The target is an invasion associated locus B family protein from a Hyphomicrobiales bacterium.

Target sequence: MAMTAVALASGSRPADAKANFLGQHEAWAAYSNGSGNKLTCFVVSQPISTLPKNVNRDPVFFMITHWPREKTYHQVSVITGYPYKKGSVATVTVGADKFNLYTMKDGAWVEHHSTEIRMVRAMKAGAKMTVKGTSWRGTVTTDTYSLSGITAALAQLQKECK

Starting minibinder sequence: MSEFSPEELVERLVESAARGLPIRIARFLSDDQRAFVLLAVLYWYRVEDPEEREEFVRALFRELVARLSPEQREAVERVLREAR

Co-folded model of the target and the binder:
């Protein structure tokens, strides 16, 4: 519910939209946007491999975002490059840990913040991560990410976006 | 071949955001330019009020469009036309 009317920024325009590169930490890049009480920061990576191969697919991203104004940290976002099958669940796997994500259009999100925290801890301890999803046509995709650099990238986020 | 003013292109991108089209243009962008698209996607999903999210996204697309090369701009315009 943090996306409430409290964020009535229409009267206080986001006139300083400015994506600032903070650094590359192996597989993970960190960015900030804005300043002051509107500061937002995120880390992003793309898969090192995708399955199935040879499919028509838009660019694929995994992001973790800090929204300090709203005290929301470690928000996980997957952009999968196709519309998910309506009502389907995406799955993030790190070692033996599995996490379910709800899907909406081409995005996947974690329903409960406590689950986001557990996922981020697993990511900091792991070497690779897979994200599995089902397209609107029924094709199952499996995307593999390197977790090299995630801990350093998130530390930079915490430093920049407290 | 068609040409949009910078502001016309921004408005086309805002209109396309509900359909997820802005992520498609990321394939033609540098990593830093791509960050504007990713922020627009993040705000689009985060902000519930339609008018408010359009204002956030418009500001981000204004910055992106200002940074596009002529070749990138043509590629972005082509994506928007083909999605009609």
């Amino acid at each position: 519910m943090a996306m409430t009317a409290v964020a009535l920024a229409s009267g206080s325009r986001p006139a300083d939209a400015k994506a600032n590169f903070l650094g590359q930490h192996e597989a993970w890049a960190a960015y900030s946007n804005g300043s002051g009480n509107k500061l937002t920061c995120f880390v992003v990576s793309q898969p090192i491999s995708t399955l199935p191969k040879n499919v028509n697919r838009d660019p694929v991203f995994f992001m973790i975002t800090h929204w300090p104004r709203e005290k929301t940290y470690h928000q996980v976002s997957v952009i999968t490059g196709y519309p998910y099958k309506k009502g389907s669940v995406a799955t993030v796997t790190v070692g033996a840990d599995k996490f379910n994500l709800y899907t909406m259009k081409d995005g996947a999100w974690v329903e409960h913040h406590s689950t986001e925290i557990r996922m981020v801890r697993a990511m900091k301890a792991g070497a690779k991560m897979t994200v599995k999803g089902t397209s609107w046509r029924g094709t199952v995709t499996t995307d593999t990410y390197s977790l090299s650099g995630i801990t350093a990238a998130l530390a930079q986020l915490q430093k920049e976006c407290k | 071949m068609s040409e949009f003013s910078p502001e016309e292109l921004v408005e086309r991108l805002v209109e396309s955001a509900a359909r997820g089209l802005p992520i498609r243009i990321a394939r033609f962008l540098s990593d830093d330019q791509r960050a504007f698209v990713l922020l627009a996607v993040l705000y689009w999903y985060r902000v519930e009020d339609p008018e408010e999210r359009e204002e956030f996204v418009r500001a981000l697309f204004r910055e992106l469009v200002a940074r596009l090369s002529p070749e990138q701009r043509e590629a972005v315009e082509r994506v928007l036309r083909e999605a009609r």

All structures and outcomes here are computed predictions, not measurements, and real binding may differ.

## Variant 1

The starting design is the first template, and only an improved variant replaces it. Binder Arg34, in helix 3, hydrogen-bonds to target Gln46 and rests against Phe61. Which is predicted to bind more tightly, Arg34Thr or the template?

Result: The template, by far. The variant has no reliable placement on the target. Threonine's short, beta-branched side chain may suit this helix poorly.

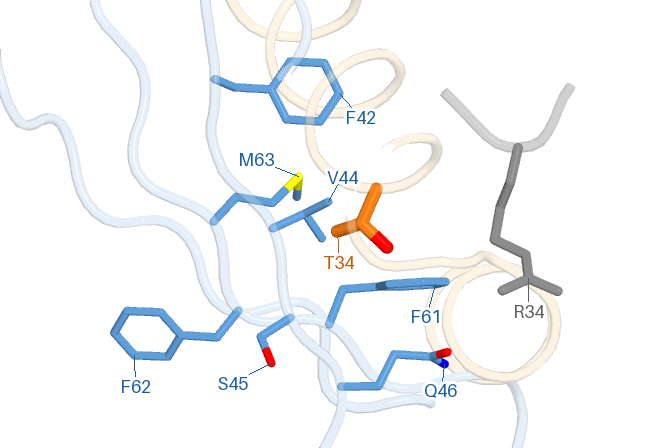
Arg34Thr overlaid on the template's pose, with the old side chain gray, the new one orange and target residues, including Gln46 and Phe61, blue. These views use one predicted model apiece and draw its polar contacts as dashes; some don't hold up in repeat predictions, and the text doesn't count them.

## Variant 2

Binder Ile23 touches target Phe61 and Ile79, binder Leu38 meets Phe42, Val44, Phe61 and Met63, and binder Glu63 touches Ala17. Does Ile23His + Leu38Met + Glu63Arg cost any predicted binding?

Result: Yes, a great deal. No dependable complex emerges. Disturbed hydrophobic packing is plausible, but no single change can be blamed.

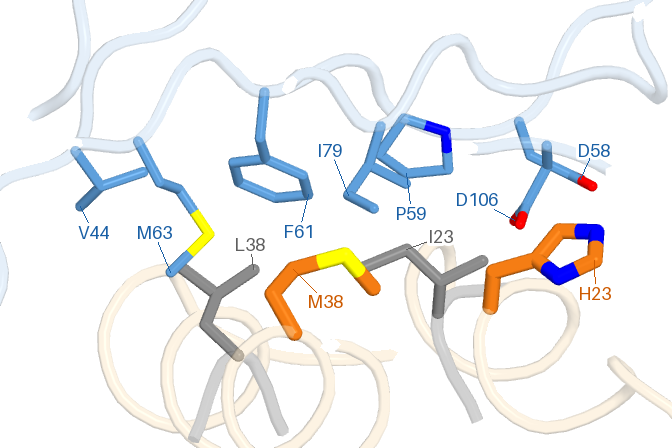
Leu38Met and Ile23His near target Phe61, Met63 and Ile79.

## Variant 3

Binder Arg24 pairs with target Asp58, and binder Phe36 touches Lys18 and Ala19. Binder Arg46 contacts target Trp67 and Thr72 and forms a salt bridge with Glu70. Is predicted binding increased, decreased or unchanged by Arg24Lys + Phe36Met + Arg46Leu?

Result: Greatly decreased. Lys24 keeps its salt bridge, but Met36 only grazes target Ala19, and Leu46 meets Trp67 and Gln75 without polar bonds. Binder Arg34 and Leu38 also lose contacts, so several losses probably add up.

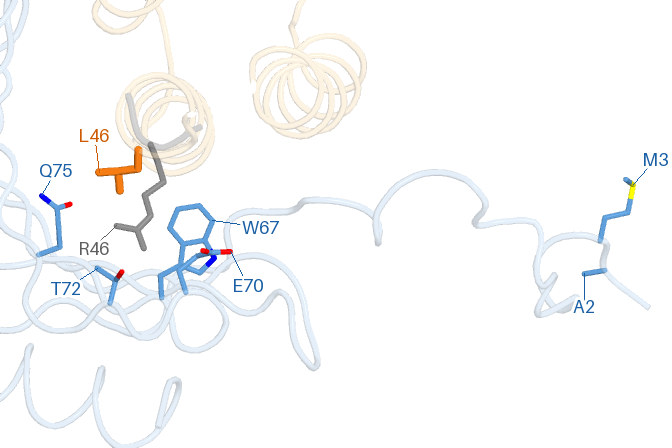
Arg46Leu near target Trp67, Glu70, Thr72 and Gln75.

## Variant 4

Binder Arg24 and Arg27 both pair with target Asp58, and Arg27 also contacts Pro59 and the Arg57 backbone. Binder Glu52 has no steady partner. Which is predicted to bind more tightly, Arg24Lys + Arg27Tyr + Glu52Gly or the template?

Result: The template, by a wide margin. Lys24 holds target Asp58, but Tyr27 merely brushes Pro59. Losing Arg27's polar bonds may matter, as may glycine loosening helix 4.

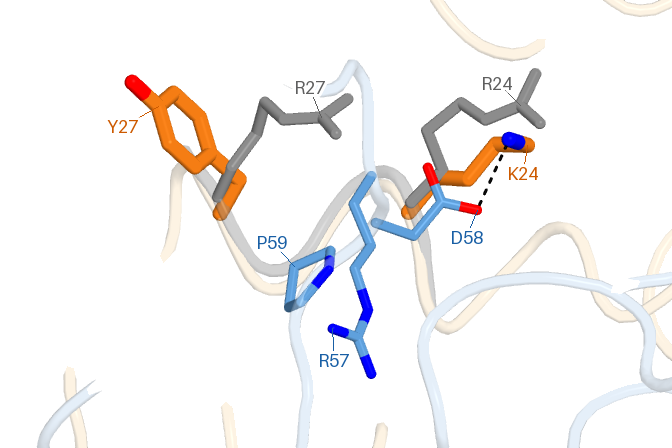
Arg24Lys and Arg27Tyr beside target Arg57, Asp58 and Pro59.

## Variant 5

Binder Ile23 lies against target Phe61 and Ile79, binder Glu63 touches Ala17, and the binder's loop residue Glu48 has no steady contact. Does Ile23Gly + Glu48Trp + Glu63Ile cost any predicted binding?

Result: Yes, the loss is large. The binder's position becomes uncertain. Removing Ile23's side chain could leave a gap, though that change is not isolated.

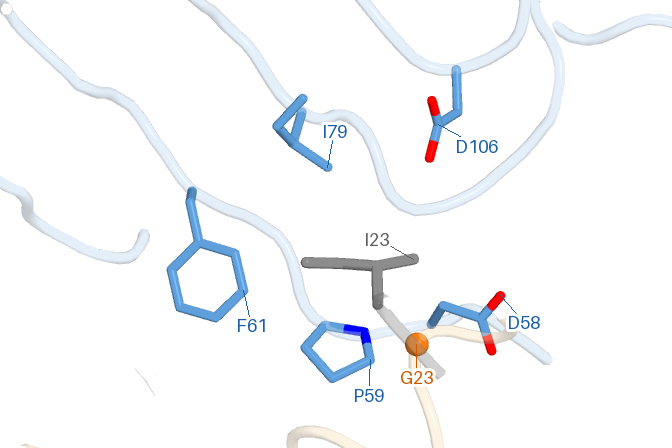
Ile23Gly overlaid on the template's pose, near target Phe61 and Ile79.

## Variant 6

Binder Arg34 contacts target Gln46 and Phe61, binder Phe36 touches Lys18 and Ala19, and binder Glu48 lacks a partner. Is predicted binding increased, decreased or unchanged by Arg34Ile + Phe36Tyr + Glu48Lys?

Result: Sharply decreased. No convincing bound arrangement appears. Isoleucine is beta-branched like threonine, which casts suspicion on position 34 without clearing the other changes.

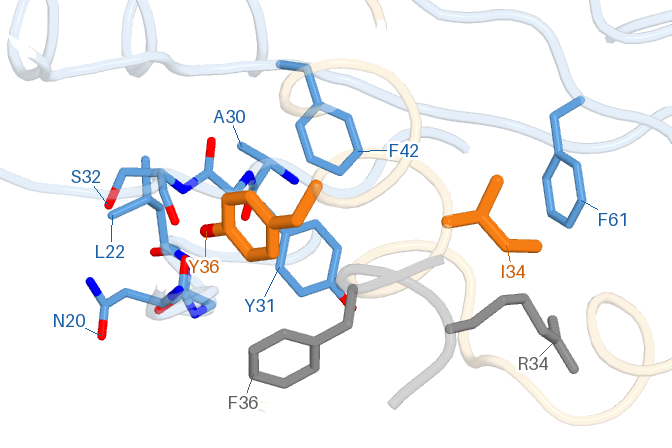
Phe36Tyr and Arg34Ile overlaid on the template's pose, near target Phe21, Tyr31 and Phe61.

## Variant 7

Binder Tyr45 contacts target Met104, Asp106 and Trp109, while binder Arg46 engages Trp67, Glu70 and Thr72. Binder Phe28 makes no lasting contact. Which is predicted to bind more tightly, Phe28Tyr + Tyr45His + Arg46His or the template?

Result: The variant, which becomes the template. His45 rests on target Trp109, His46 meets Trp67 and hydrogen-bonds to Glu70, and Tyr28 stays off the interface. Compact polar rings may suit these tryptophans, but the credit belongs to the set.

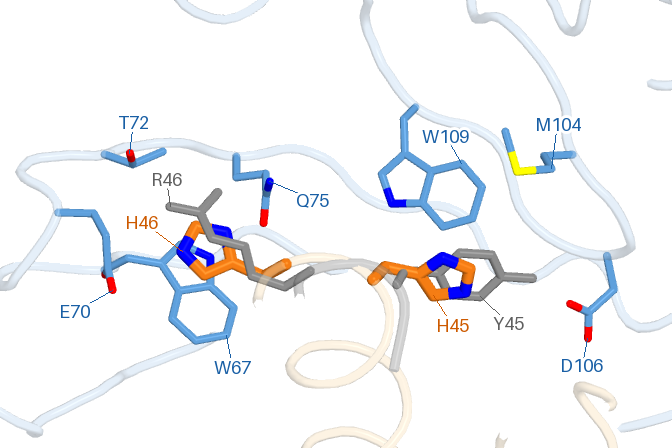
Arg46His and Tyr45His near target Trp67, Glu70 and Trp109.

## Variant 8

Binder Phe56, in helix 4, has no steady target contact. Does Phe56Gln cost any predicted binding?

Result: No, it gains predicted binding and joins the template. Gln56 only skims target Lys18 and Lys38. Binder Ala26 and Arg34 gain contact with target Phe61, and binder Arg19 makes a backbone hydrogen bond to Lys105, while helix 4 leaves target Pro14 and Ala17. The benefit may come indirectly from reseating the binder.

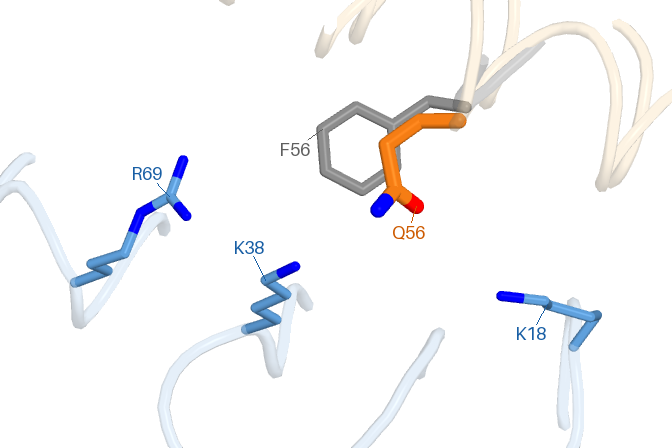
Phe56Gln near target Lys18, Lys38 and Arg69.

## Variant 9

Binder Glu63 now lies against target Lys18. Is predicted binding increased, decreased or unchanged by Glu63Leu?

Result: Decreased. Leu63 touches target Ala17 instead, binder Phe36 loses Lys18, and binder Arg34 loses Phe61. An acidic side chain probably suits the nearby lysine better.

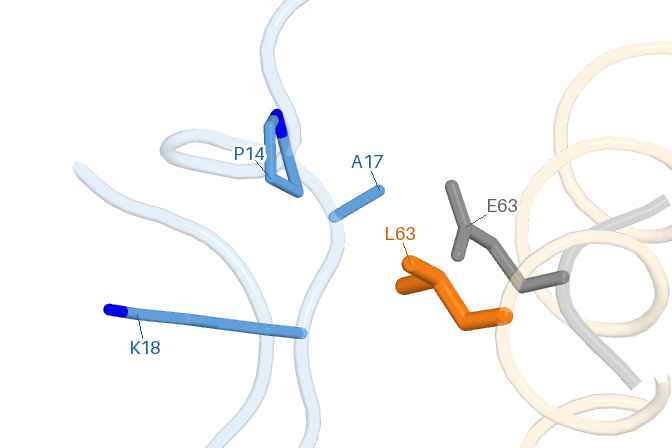
Glu63Leu near target Pro14, Ala17 and Lys18.

## Variant 10

Binder Arg34 now touches only target Phe61. Which is predicted to bind more tightly, Arg34Gln or the template?

Result: Neither; they look equivalent, and Arg34 stays. Gln34 keeps the Phe61 contact, suggesting that a long, helix-friendly side chain matters more here than charge.

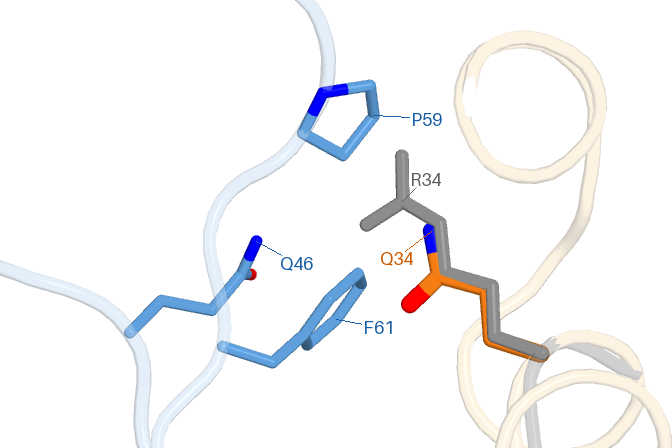
Arg34Gln near target Gln46, Pro59 and Phe61.

## Variant 11

Binder Leu38, midway along helix 3, nestles against target Phe42, Phe61 and Met63. Does Leu38Pro cost any predicted binding?

Result: Yes, a lot. Pro38 keeps target Phe61 and Met63 but loses Phe42, and the binder's hydrogen bonds to Tyr31 and Lys105 disappear. Proline probably distorts the helix as well as filling less space.

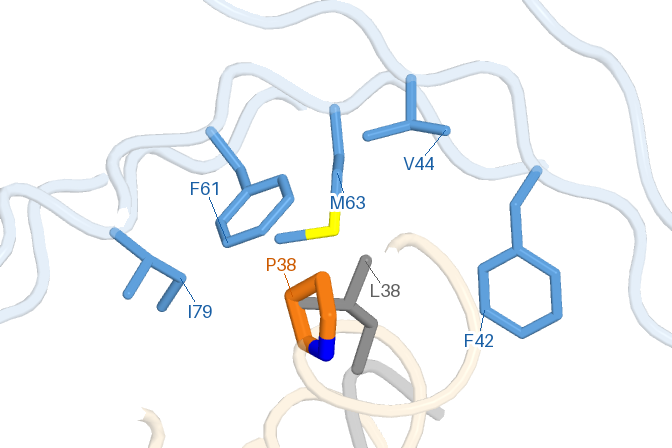
Leu38Pro near target Phe42, Phe61 and Met63.

## Variant 12

Binder Ile23, in helix 2, touches target Asp58, Phe61 and Ile79. Is predicted binding increased, decreased or unchanged by Ile23Arg?

Result: Decreased. Arg23 forms salt bridges with target Asp58 and Asp106 but abandons Phe61 and Ile79. The new charge pairs apparently do not repay the lost hydrophobic packing.

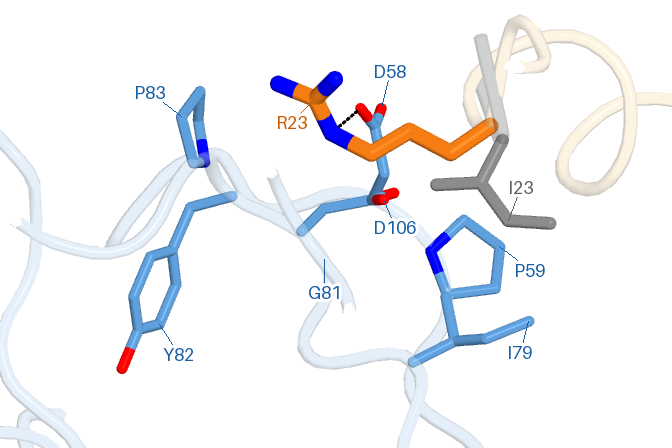
Ile23Arg near target Asp58, Ile79 and Asp106.

## Variant 13

Binder Glu52, in helix 4, now forms a salt bridge with target Arg69. Which is predicted to bind more tightly, Glu52Leu or the template?

Result: The template. Leu52 finds no steady partner, so the missing charge pair is the likely cause.

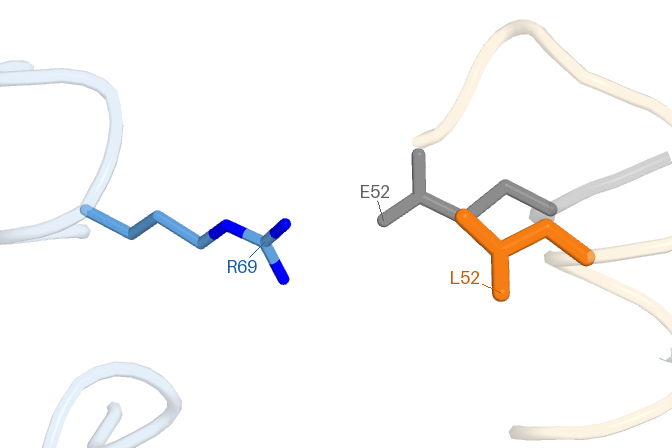
Glu52Leu near target Arg69.

## Variant 14

Binder Leu38 sits against target Phe42, Phe61 and Met63. Binder Tyr43 touches target Trp67 and hydrogen-bonds to Asn33 and Thr40, while binder Glu63 meets Lys18. Does Leu38Arg + Tyr43Phe + Glu63Asp cost any predicted binding?

Result: Yes, the cost is heavy. The binder cannot be placed with confidence. A charge in the hydrophobic patch and the loss of tyrosine's hydroxyl could both contribute.

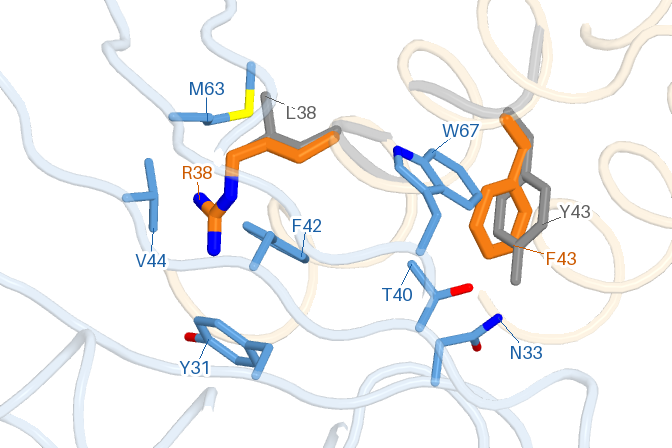
Leu38Arg and Tyr43Phe overlaid on the template's pose, near target Asn33, Thr40, Phe42 and Met63.

## Variant 15

Binder Ala35, in helix 3, rests on target Tyr31. Is predicted binding increased, decreased or unchanged by Ala35Gly?

Result: Greatly decreased. Gly35 makes only glancing contact with target Ala19, Tyr31 and Phe42, and helix 2 loses some packing. Alanine's methyl group probably both fills space and steadies helix 3.

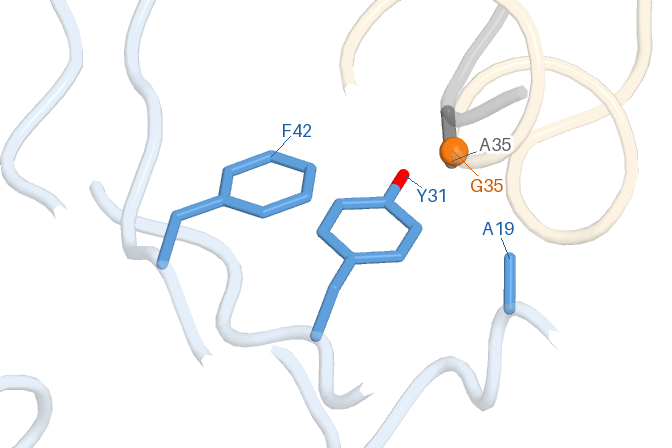
Ala35Gly near target Ala19, Tyr31 and Phe42.

## Variant 16

Binder Phe36, in helix 3, covers target Lys18 and Ala19. Does Phe36Val cost any predicted binding?

Result: Yes, predicted binding weakens. Val36 scarcely reaches target Ala19 and is probably too short to replace the ring.

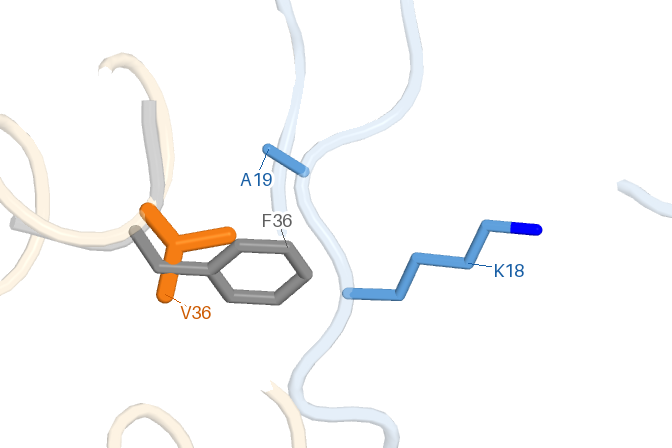
Phe36Val near target Lys18 and Ala19.

## What the predictions favor

The best design overall carries Phe28Tyr + Tyr45His + Arg46His + Phe56Gln and is predicted to bind more tightly than the start.

Final sequence: MSEFSPEELVERLVESAARGLPIRIARYLSDDQRAFVLLAVLYWHHVEDPEEREEQVRALFRELVARLSPEQREAVERVLREAR

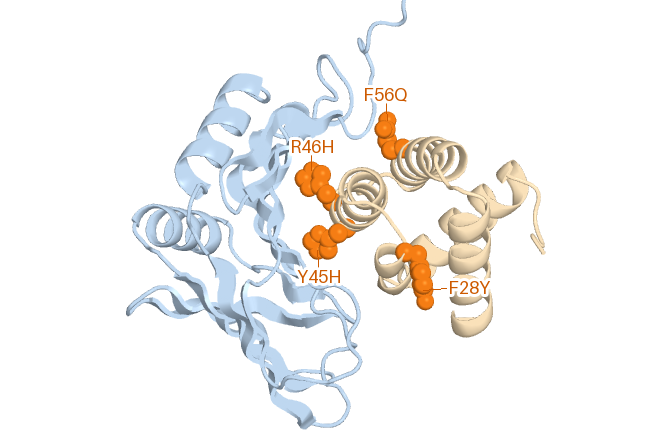
The final complex, with the target pale blue, the binder pale orange and side chains that differ from the start as orange spheres.

The predictions favor an intact helix 3 that lays binder Leu38, Leu39 and Leu42 across the target's hydrophobic strands around Phe42, Phe61 and Met63. Nearby on the binder, they favor hydrophobic Ile23, alanine at 35, a large side chain such as Phe36, and arginine or glutamine at 34.

Polar contacts surround this core: binder Arg24 and Arg27 with target Asp58, binder Tyr43 with target Asn33 and Thr40, binder Glu52 with target Arg69, and binder Glu63 beside target Lys18. Glutamine is favored at binder position 56, as are histidines at 45 and 46, though these are tested only together with Tyr28.

The predictions argue against proline or glycine on the contact face of helix 3, beta-branched residues at 34, leucine in place of the glutamates at 52 and 63, and trading hydrophobic packing for salt bridges.